# Mutating a minibinder against single-stranded DNA-binding protein

Target, single-stranded DNA-binding protein: MAGETVITIIGNLTADPELRTTRDGGAVANFSIAATPRVYDRQSQQWVDGDVLFLRCTAWRDLAEHCANSLAKGMRVIAQGRLQQRSYQAQDGSQRTVIELQVDEIGPSLRYATAQVRKMQSGGYQGGNANGGFGGNGDQQPQQAWQQSQAPADDPWSTPAEESEF

Starting binder: SEAEELRRYLEELRRYLRQAREIQRFYRERGLDSEFIDMAIEYIKYHLENPNLTPEERREILAFLRKVIEKMERLKAEVEAAEAAAQ

Co-folded model of the target and the binder:
């Protein structure tokens, strides 16, 4: 990601994401994250709370829909994306500059919660290596399982080290 | 009681909202960027409309909002100091 400013922010949604349709028919979700960063204070040689902030976030396309369906007010999230600055004219006529995060990745924080994840099946996502089975309309063995079957054969569940006697 | 704690929570939220609106007016009268204050006001209003939380959650929200108000007051003080220095 040459030239882009990528950051990670952890904080709480201030409200439910707002989902909208773009002119091209895609999806966009808007939300904000409230955070209190921890910063290292050289004088006290400790990590302390920095100033509070709100960060406007935007997610696009399938991610936008997943955010709107998965995230809610108050949820603690971890988001990573690209900072962008834009300008607009406010209703009082003044020019305003805002910093926004274009979200590339986001998920619920599990520091204080558990989550259940449902794998999305989308006609737009590559069903392409679906042999007839994946294109056989979802009767394939779990598709993430096939991708994960490329995991190293020595994972702990197959434990070649113990059963490997073999 | 829980009813009394809810009442105090809502009163604190209303107090924070009044403080934030006064600072918002201060900024807007001067043509200054009030985006942080605007977002804080929306967050306070959201919680006024959605108060059904545990007492612990309410305390966390008030603690966060106290820091928000403190930041707004510091920002206002910086503007005031700059104006005084320009005289």
């Amino acid at each position: 990601m040459a030239g882009e400013t990528v950051i990670t922010i952890i904080g709480n949604l201030t409200a439910d994401p707002e989902l909208r349709t773009t002119r091209d028919g895609g999806a966009v979700a808007n939300f904000s994250i409230a955070a209190t960063p921890r910063v290292y204070d050289r004088q006290s040689q400790q990590w302390v709370d920095g100033d509070v902030l709100f960060l406007r976030c935007t997610a696009w396309r399938d991610l936008a829909e997943h955010c709107a369906n998965s995230l809610a007010k108050g949820m603690r999230v971890i988001a990573q994306g690209r900072l962008q600055q834009r300008s607009y004219q406010a209703q009082d006529g003044s020019q305003r500059t805002v910093i926004e995060l274009q979200v590339d990745e986001i998920g619920p924080s599990l520091r204080y919660a558990t989550a259940q994840v449902r794998k999305m099946q989308s006609g737009g996502y590559q069903g392409g290596n679906a042999n007839g089975g994946f294109g056989g309309n979802g009767d394939q063995q779990p598709q993430q399982a096939w991708q994960q079957s490329q995991a190293p054969a020595d994972d702990p569940w197959s434990t070649p080290a113990e059963e490997s006697e073999f | 009681s829980e009813a009394e704690e809810l009442r105090r929570y809502l009163e604190e939220l209303r107090r924070y909202l009044r403080q934030a609106r006064e600072i918002q007016r201060f900024y807007r009268e001067r043509g200054l960027d009030s985006e942080f204050i605007d977002m804080a006001i929306e967050y306070i209003k959201y919680h006024l409309e959605n108060p059904n939380l545990t007492p612990e959650e309410r305390r966390e929200i008030l603690a966060f909002l106290r820091k928000v108000i403190e930041k707004m007051e510091r920002l206002k003080a910086e503007v005031e100091a700059a104006e005084a220095a320009a005289q």

All structures here were predicted, and each effect on binding is a model's judgment of the interface, not a measurement.

## The surface around target Val52 and Phe54

The first mutant, F64V+V68M, changed the binder's helix 3, where Phe64 lay against target Ala34, Ala35 and Val52, and Val68 also touched Val52. The model rated it less likely to bind than the starting design, which remained the baseline. No reliable pose emerged. Removing the ring may have left a gap, but either mutation could have been responsible.

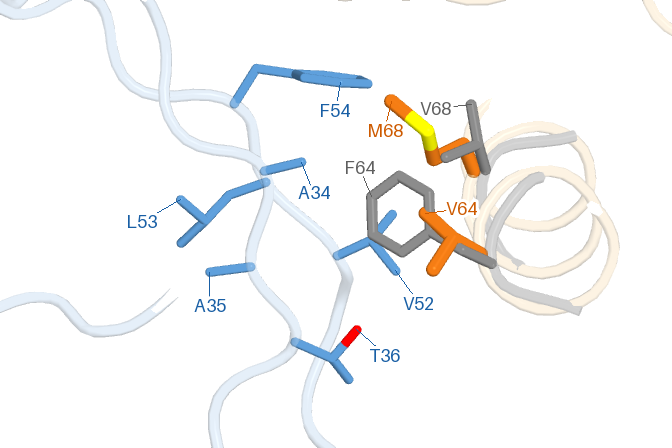
F64V+V68M laid onto the earlier pose near target Ala34, Ala35 and Val52, with old side chains gray, new ones orange and target residues blue. These views use one predicted model apiece and draw its polar contacts as dashes; the discussion ignores those that don't recur across predictions.

M39Q replaced a helix 2 methionine that rested on target Phe54. By the model, this mutant was more likely to bind, and it became the baseline. Gln39 kept the Phe54 contact, reached target Arg56 and hydrogen-bonded to target Ser32. A flexible side chain with a polar tip probably suited this border between aromatic and polar surface.

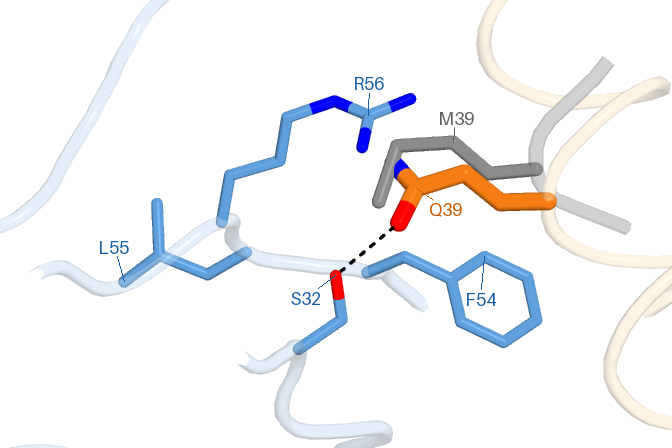
M39Q with target Ser32, Phe54 and Arg56.

One turn earlier in the helix, E35Q removed the charge from a glutamate that formed a salt bridge with target Arg56. The predicted chance of binding fell, and the mutation was dropped. The model could not place this binder with confidence. Since glutamine is nearly the same shape as glutamate, the missing charge was the likely cause.

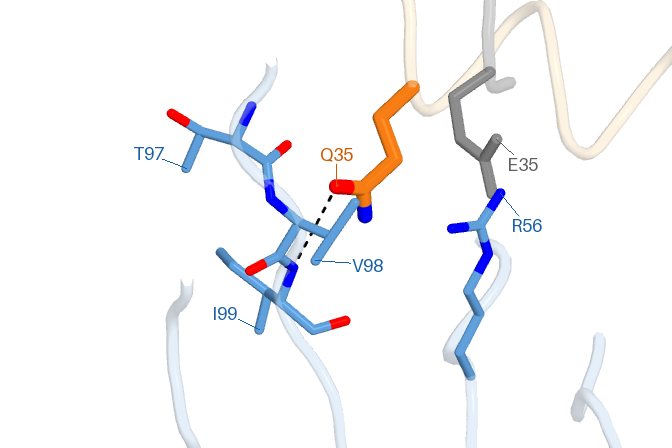
E35Q with target Arg56 and Ile99.

Y43A+K71Y altered both contacting helices. Binder Tyr43 had touched target Thr14, Ala34 and Phe54, while Lys71 lay against target Asp51 and hydrogen-bonded to the backbone of Val52. The model judged this mutant far less likely to bind, so the baseline stood. Its pose was uncertain. Losing a large ring or the lysine's amino group could each have been costly, and the two effects could not be separated.

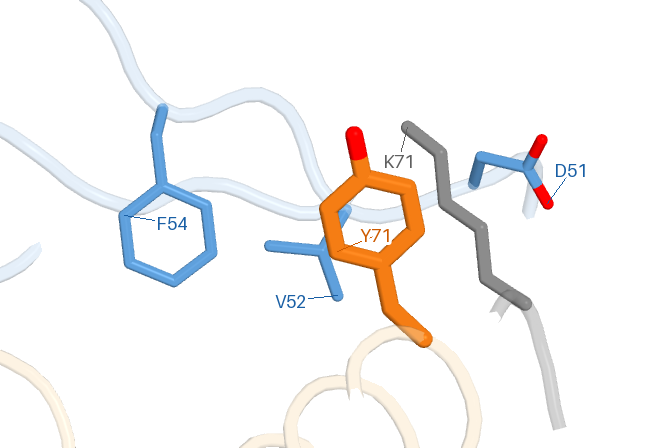
K71Y with target Asp51, Val52 and Phe54.

Q39F put an aromatic ring in place of the binder glutamine that touched target Ser32, Phe54 and Arg56. Binding became much less likely in the model, and Gln39 stayed. No dependable pose was found. Both methionine and glutamine had been accommodated here, which suggested that a rigid, bulky ring fitted poorly where flexible chains could adjust.

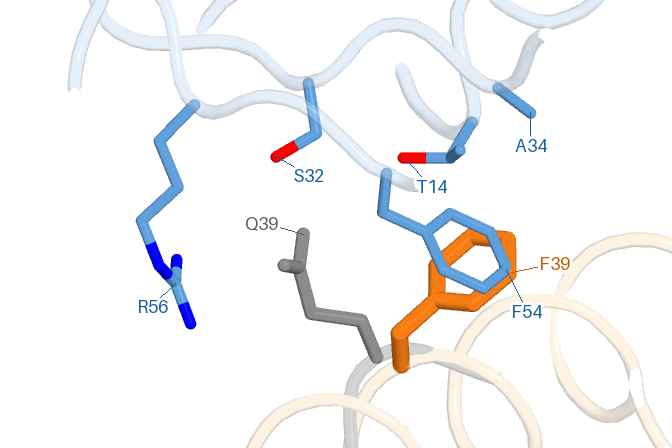
Q39F laid onto the earlier pose, with target Ser32, Phe54 and Arg56.

## The binder's loop and aromatic side chains

N50D added a negative charge to the loop after helix 2, where binder Asn50 only grazed target Lys73. The predicted likelihood of binding was essentially unchanged, and the baseline was kept. Asp50 made no lasting contact with the target. A nearby lysine was apparently not enough to secure a salt bridge from this peripheral position.

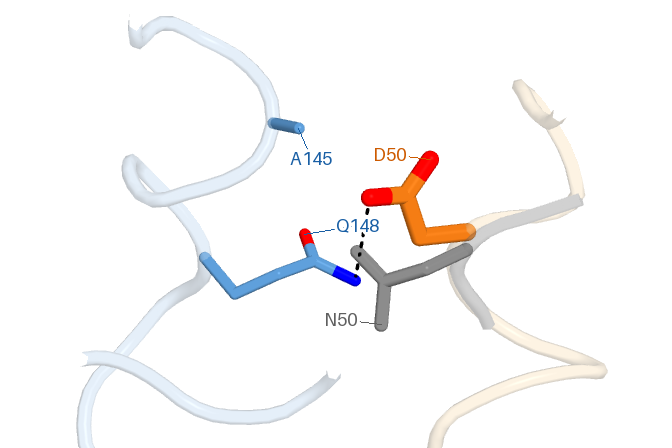
N50D, with the old binder laid onto the new pose and target Ala145 and Gln148 drawn.

F36I+Y43M exchanged two helix 2 rings for nonaromatic, hydrophobic side chains. Phe36 had covered target Val52 and Phe54, and Tyr43 had met Thr14, Ala34 and Phe54. The pair was far less likely to bind, by the model, and was discarded. There was no trustworthy pose to inspect. Hydrophobicity alone seemed insufficient at one or both positions.

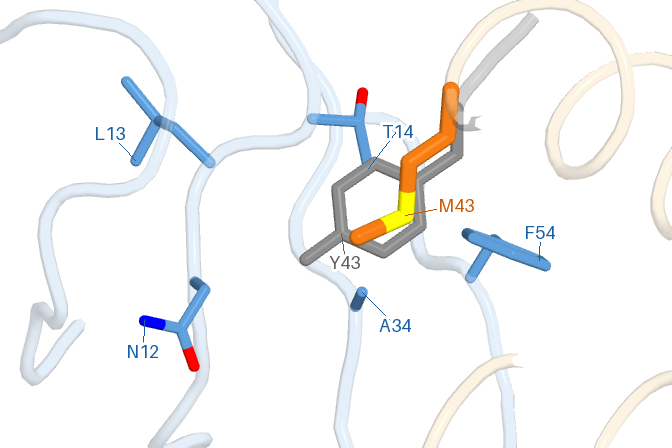
Y43M laid onto the earlier pose, with target Thr14, Ala34 and Phe54.

F64Q introduced a polar amide into helix 3, where the phenylalanine now contacted target Ala34, Ala35, Val52 and Phe54. The model's expectation of binding dropped sharply, and Phe64 was retained. The complex had no well-defined arrangement. These nonpolar target side chains offer an amide no hydrogen bonds, so burying it among them was probably unfavorable.

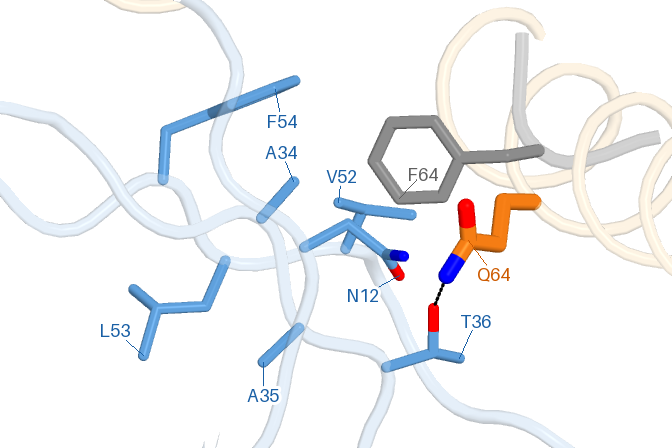
F64Q with target Ala34, Ala35, Val52 and Phe54.

F64L replaced the same ring, on the same target patch, with a smaller hydrophobic side chain. This mutant was about as likely to bind as the baseline, by the model, and was not adopted. Leu64 touched only target Val52, and binder Ala40 lost Phe54. Elsewhere, binder Glu42 gained a salt bridge with target Arg56, while binder Arg28 approached the like-charged target Arg96. Gains and losses may have roughly cancelled.

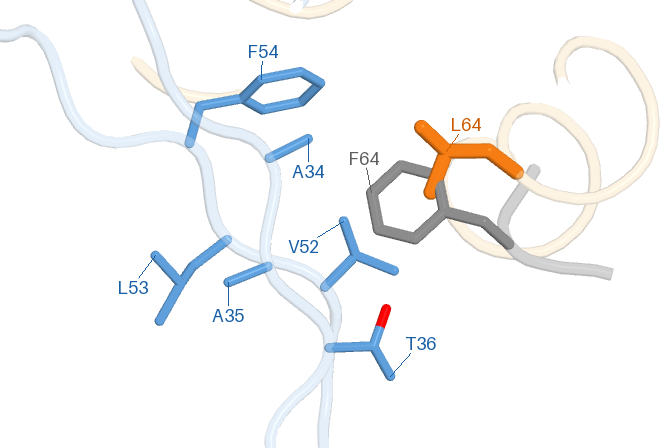
F64L with target Ala34, Ala35, Val52 and Phe54.

## The end of helix 2 and its surroundings

H47Y changed a histidine near the end of the binder's helix 2 that had no consistent target contact. The model found the mutant more likely to bind, making it the new baseline. Tyr47 hydrogen-bonded to target Asn12, and the pose shifted. Binder Tyr46 now reached target Gly74, and binder Glu56 and Glu57 settled against target Tyr112. In exchange, binder Gln39, Tyr43 and Val68 lost their contacts with target Arg56, Thr14 and Phe54, respectively. Tyrosine's longer reach plausibly helped anchor this broader footprint.

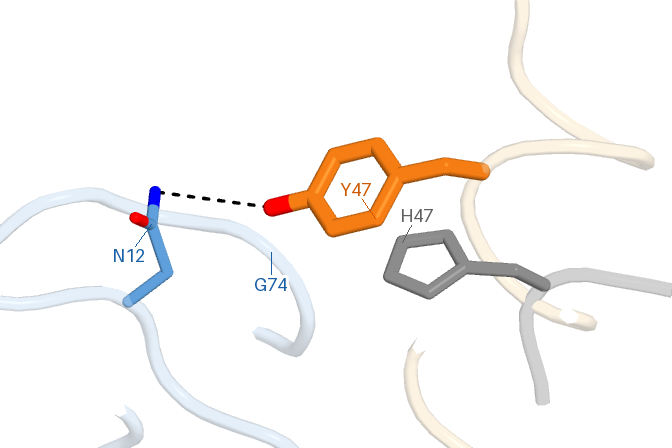
H47Y with target Asn12 and Gly74.

F64L was then tried on this baseline, in which binder Phe64 still touched target Ala34, Ala35, Val52 and Phe54. This time the model considered binding far less likely, and the phenylalanine stayed. Leu64 kept the alanines and Val52 but missed Phe54, and binder Phe36 lost Val52. Those modest losses did not readily explain the size of the drop. A mutation tolerated in one background could evidently be costly in another.

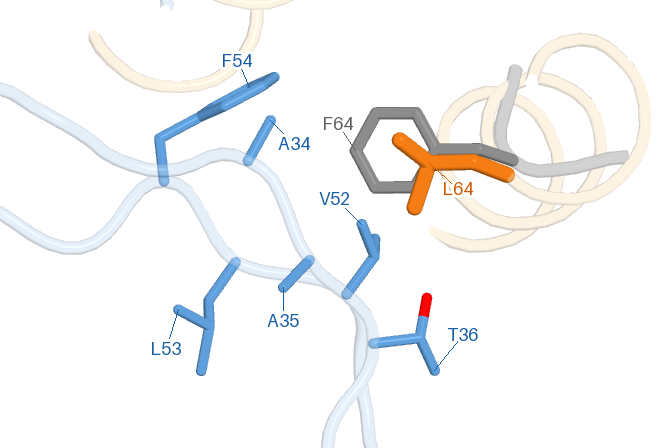
F64L in the Tyr47 binder, with target Ala34, Ala35, Val52 and Phe54.

E35M+E57L made two binder glutamates hydrophobic. Glu35 had paired with target Arg56, and Glu57, in helix 3, had leaned on target Tyr112. The predicted chance of binding fell steeply, so neither mutation was carried forward. Leu57 still touched Tyr112, but Met35 had no stable partner, and binder Tyr47 lost its bond to target Asn12. The missing salt bridge echoed E35Q, although E57L may have contributed too.

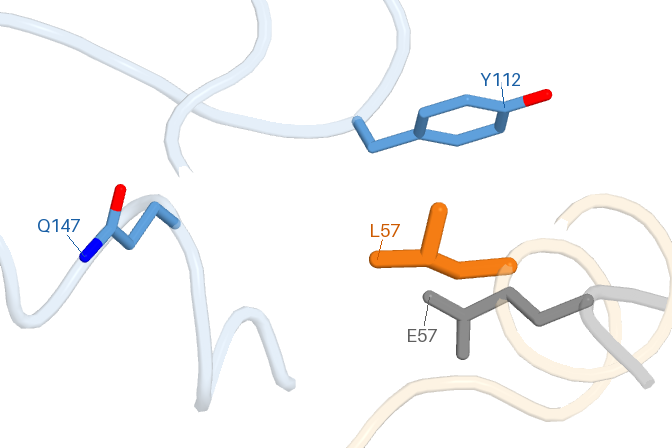
E57L with target Tyr112 and Gln147.

A40G removed the methyl group with which the binder's helix 2 alanine pressed on target Phe54. By the model, the mutant was much less likely to bind, and Ala40 was kept. Gly40 hardly reached Phe54, and the pose moved. Binder Val68 regained Phe54, but the Tyr47 bond to target Asn12 vanished, as did the contacts of binder Glu56 and Glu57 with target Tyr112. The methyl probably helped seat the helix, which glycine may also have destabilized.

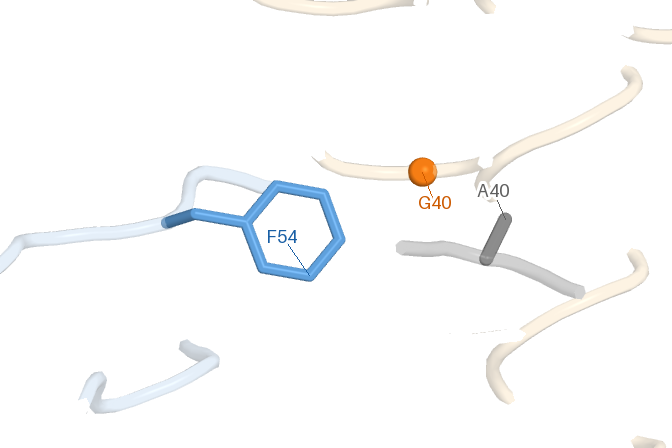
A40G with target Phe54.

E57G removed the helix 3 side chain that rested against target Tyr112. This left the binder far less likely to bind in the model, and the baseline did not change. Gly57 had no steady contact with the target. Lost packing against the tyrosine and glycine's poor helix propensity were both plausible causes.

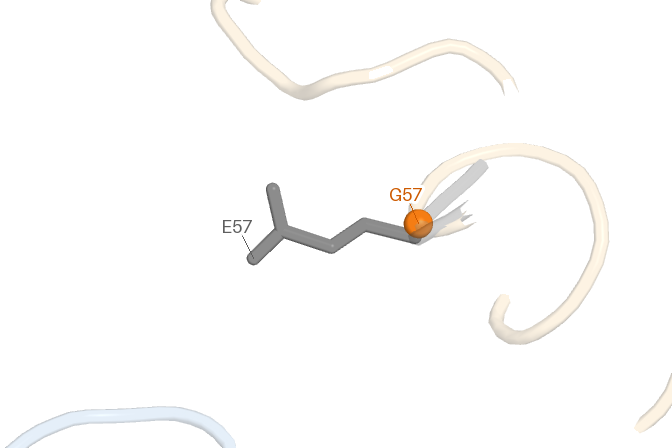
E57G, with the old binder laid onto the new pose and no target residue near enough to draw.

## The aromatic face of helix 2

Y43F deleted the hydroxyl from a binder ring that now lay on target Ala34 and Phe54. The model's likelihood of binding rose, and this mutant took over as the baseline. Phe43 held both contacts and added target Asn12. The hydroxyl had shown no hydrogen bond to the target, so removing it may have let the ring sit more snugly without burying an unpaired polar group.

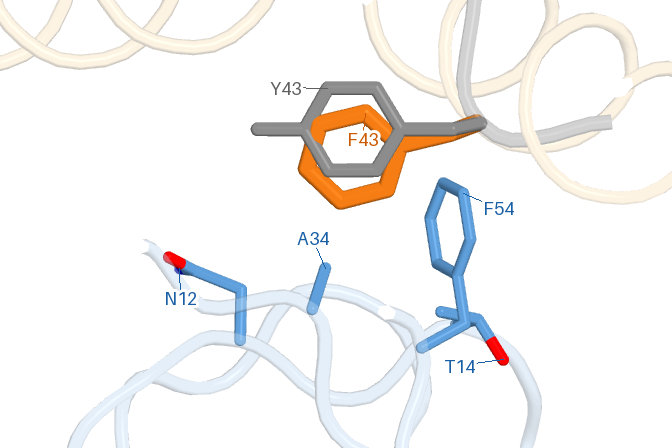
Y43F with target Asn12, Ala34 and Phe54.

F36W enlarged the binder ring that spanned target Val52 and Phe54. The mutant was less likely to bind, according to the model, and was set aside. Trp36 touched Phe54 but not Val52, and binder Phe43 traded target Phe54 for Thr14. Binder Gln39 recovered its bond to target Ser32, which had lapsed, and binder Val68 reached Phe54. Despite these gains, the larger indole seemed to disturb the fit.

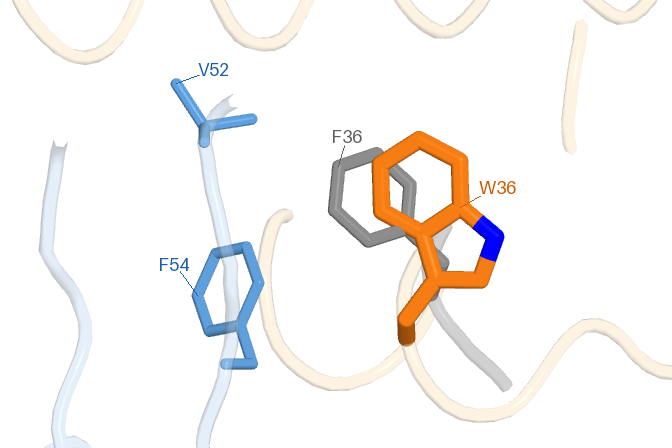
F36W with target Val52 and Phe54.

Y46F+T54V replaced two hydroxyl-bearing binder residues with nonpolar ones. Tyr46 had lain against target Lys73 and Gly74 and hydrogen-bonded to the Lys73 backbone, while the binder's loop residue Thr54 just brushed target Tyr112. Together the mutations made binding more likely by the model, and both entered the baseline. Phe46 kept the packing without the hydrogen bond, Val54 made fuller contact with Tyr112, and binder Glu60 gained a hydrogen bond to that tyrosine. Better coverage of Tyr112 may have helped, but neither mutation was tested alone.

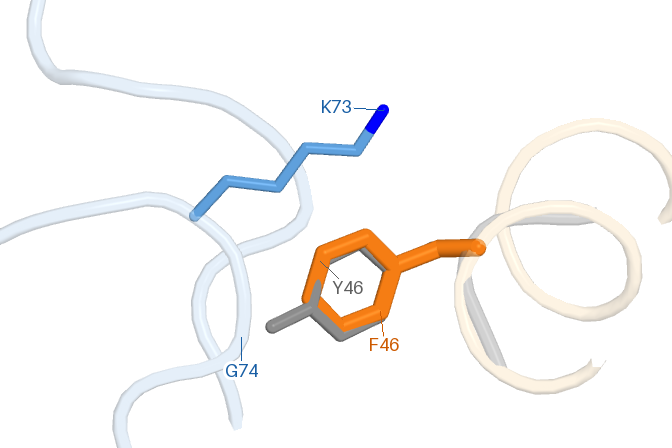
Y46F with target Lys73 and Gly74.

F36M substituted a flexible chain for the binder ring, which by now contacted only target Phe54. The model rated binding less likely, and Phe36 remained. Met36 still touched Phe54. Binder Gln39 again bonded to target Ser32 and binder Val68 met Phe54, but binder Asp33 lost its salt bridge with target Arg96. Taken with the tryptophan result, this suggested that phenylalanine's particular size and shape suited the site.

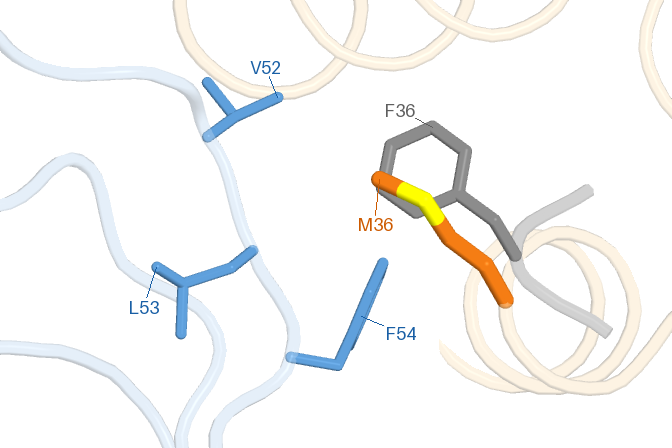
F36M with target Val52, Leu53 and Phe54.

## The resulting complex

The best design carried M39Q+Y43F+Y46F+H47Y+T54V. The model placed it confidently and judged it far more likely to bind than the starting binder.

Its sequence: SEAEELRRYLEELRRYLRQAREIQRFYRERGLDSEFIDQAIEFIKFYLENPNLVPEERREILAFLRKVIEKMERLKAEVEAAEAAAQ

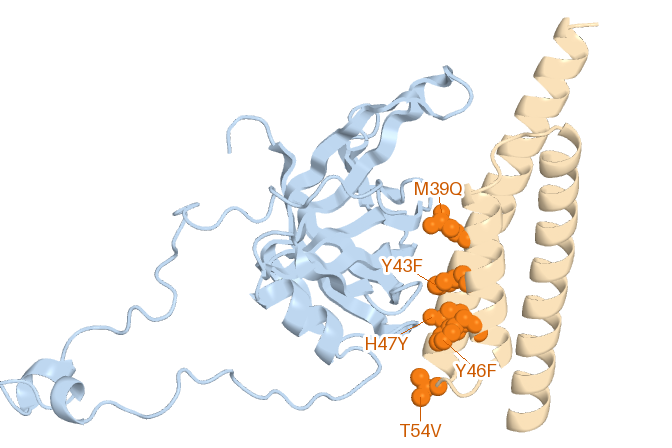
The whole final complex, with the target pale blue, the binder pale orange and side chains that differ from the start as orange spheres.

## What the target's surface wants

The predictions favored a closely fitted hydrophobic center over target Ala34, Val52 and Phe54, built from binder Phe36, Ala40, Phe43, Phe64 and Val68. Beside it, position 39 did best with a flexible, polar glutamine, although its bond to target Ser32 did not persist.

Beyond that center, they favored binder Tyr47 bonding to target Asn12 and a ring at position 46 against target Lys73 and Gly74. Binder Val54, Glu56, Glu57 and Glu60 gathered around target Tyr112.

Complementary charges lined the modelled edge. Binder Asp33, Glu35 and Glu60 paired with target Arg96, Arg56 and Arg76, respectively, while binder Lys67 and Arg74 paired with target Asp49 and Asp51. Binder Lys71 bonded to the backbone of target Val52. Among these binder residues, only Glu35 was mutated on its own.

The predictions argued against neutralizing binder position 35, placing glycine at 40 or 57, putting phenylalanine at 39, or replacing Phe36 with tryptophan or methionine. At position 64 they disfavored glutamine, and leucine was tolerated only before Tyr47 was introduced.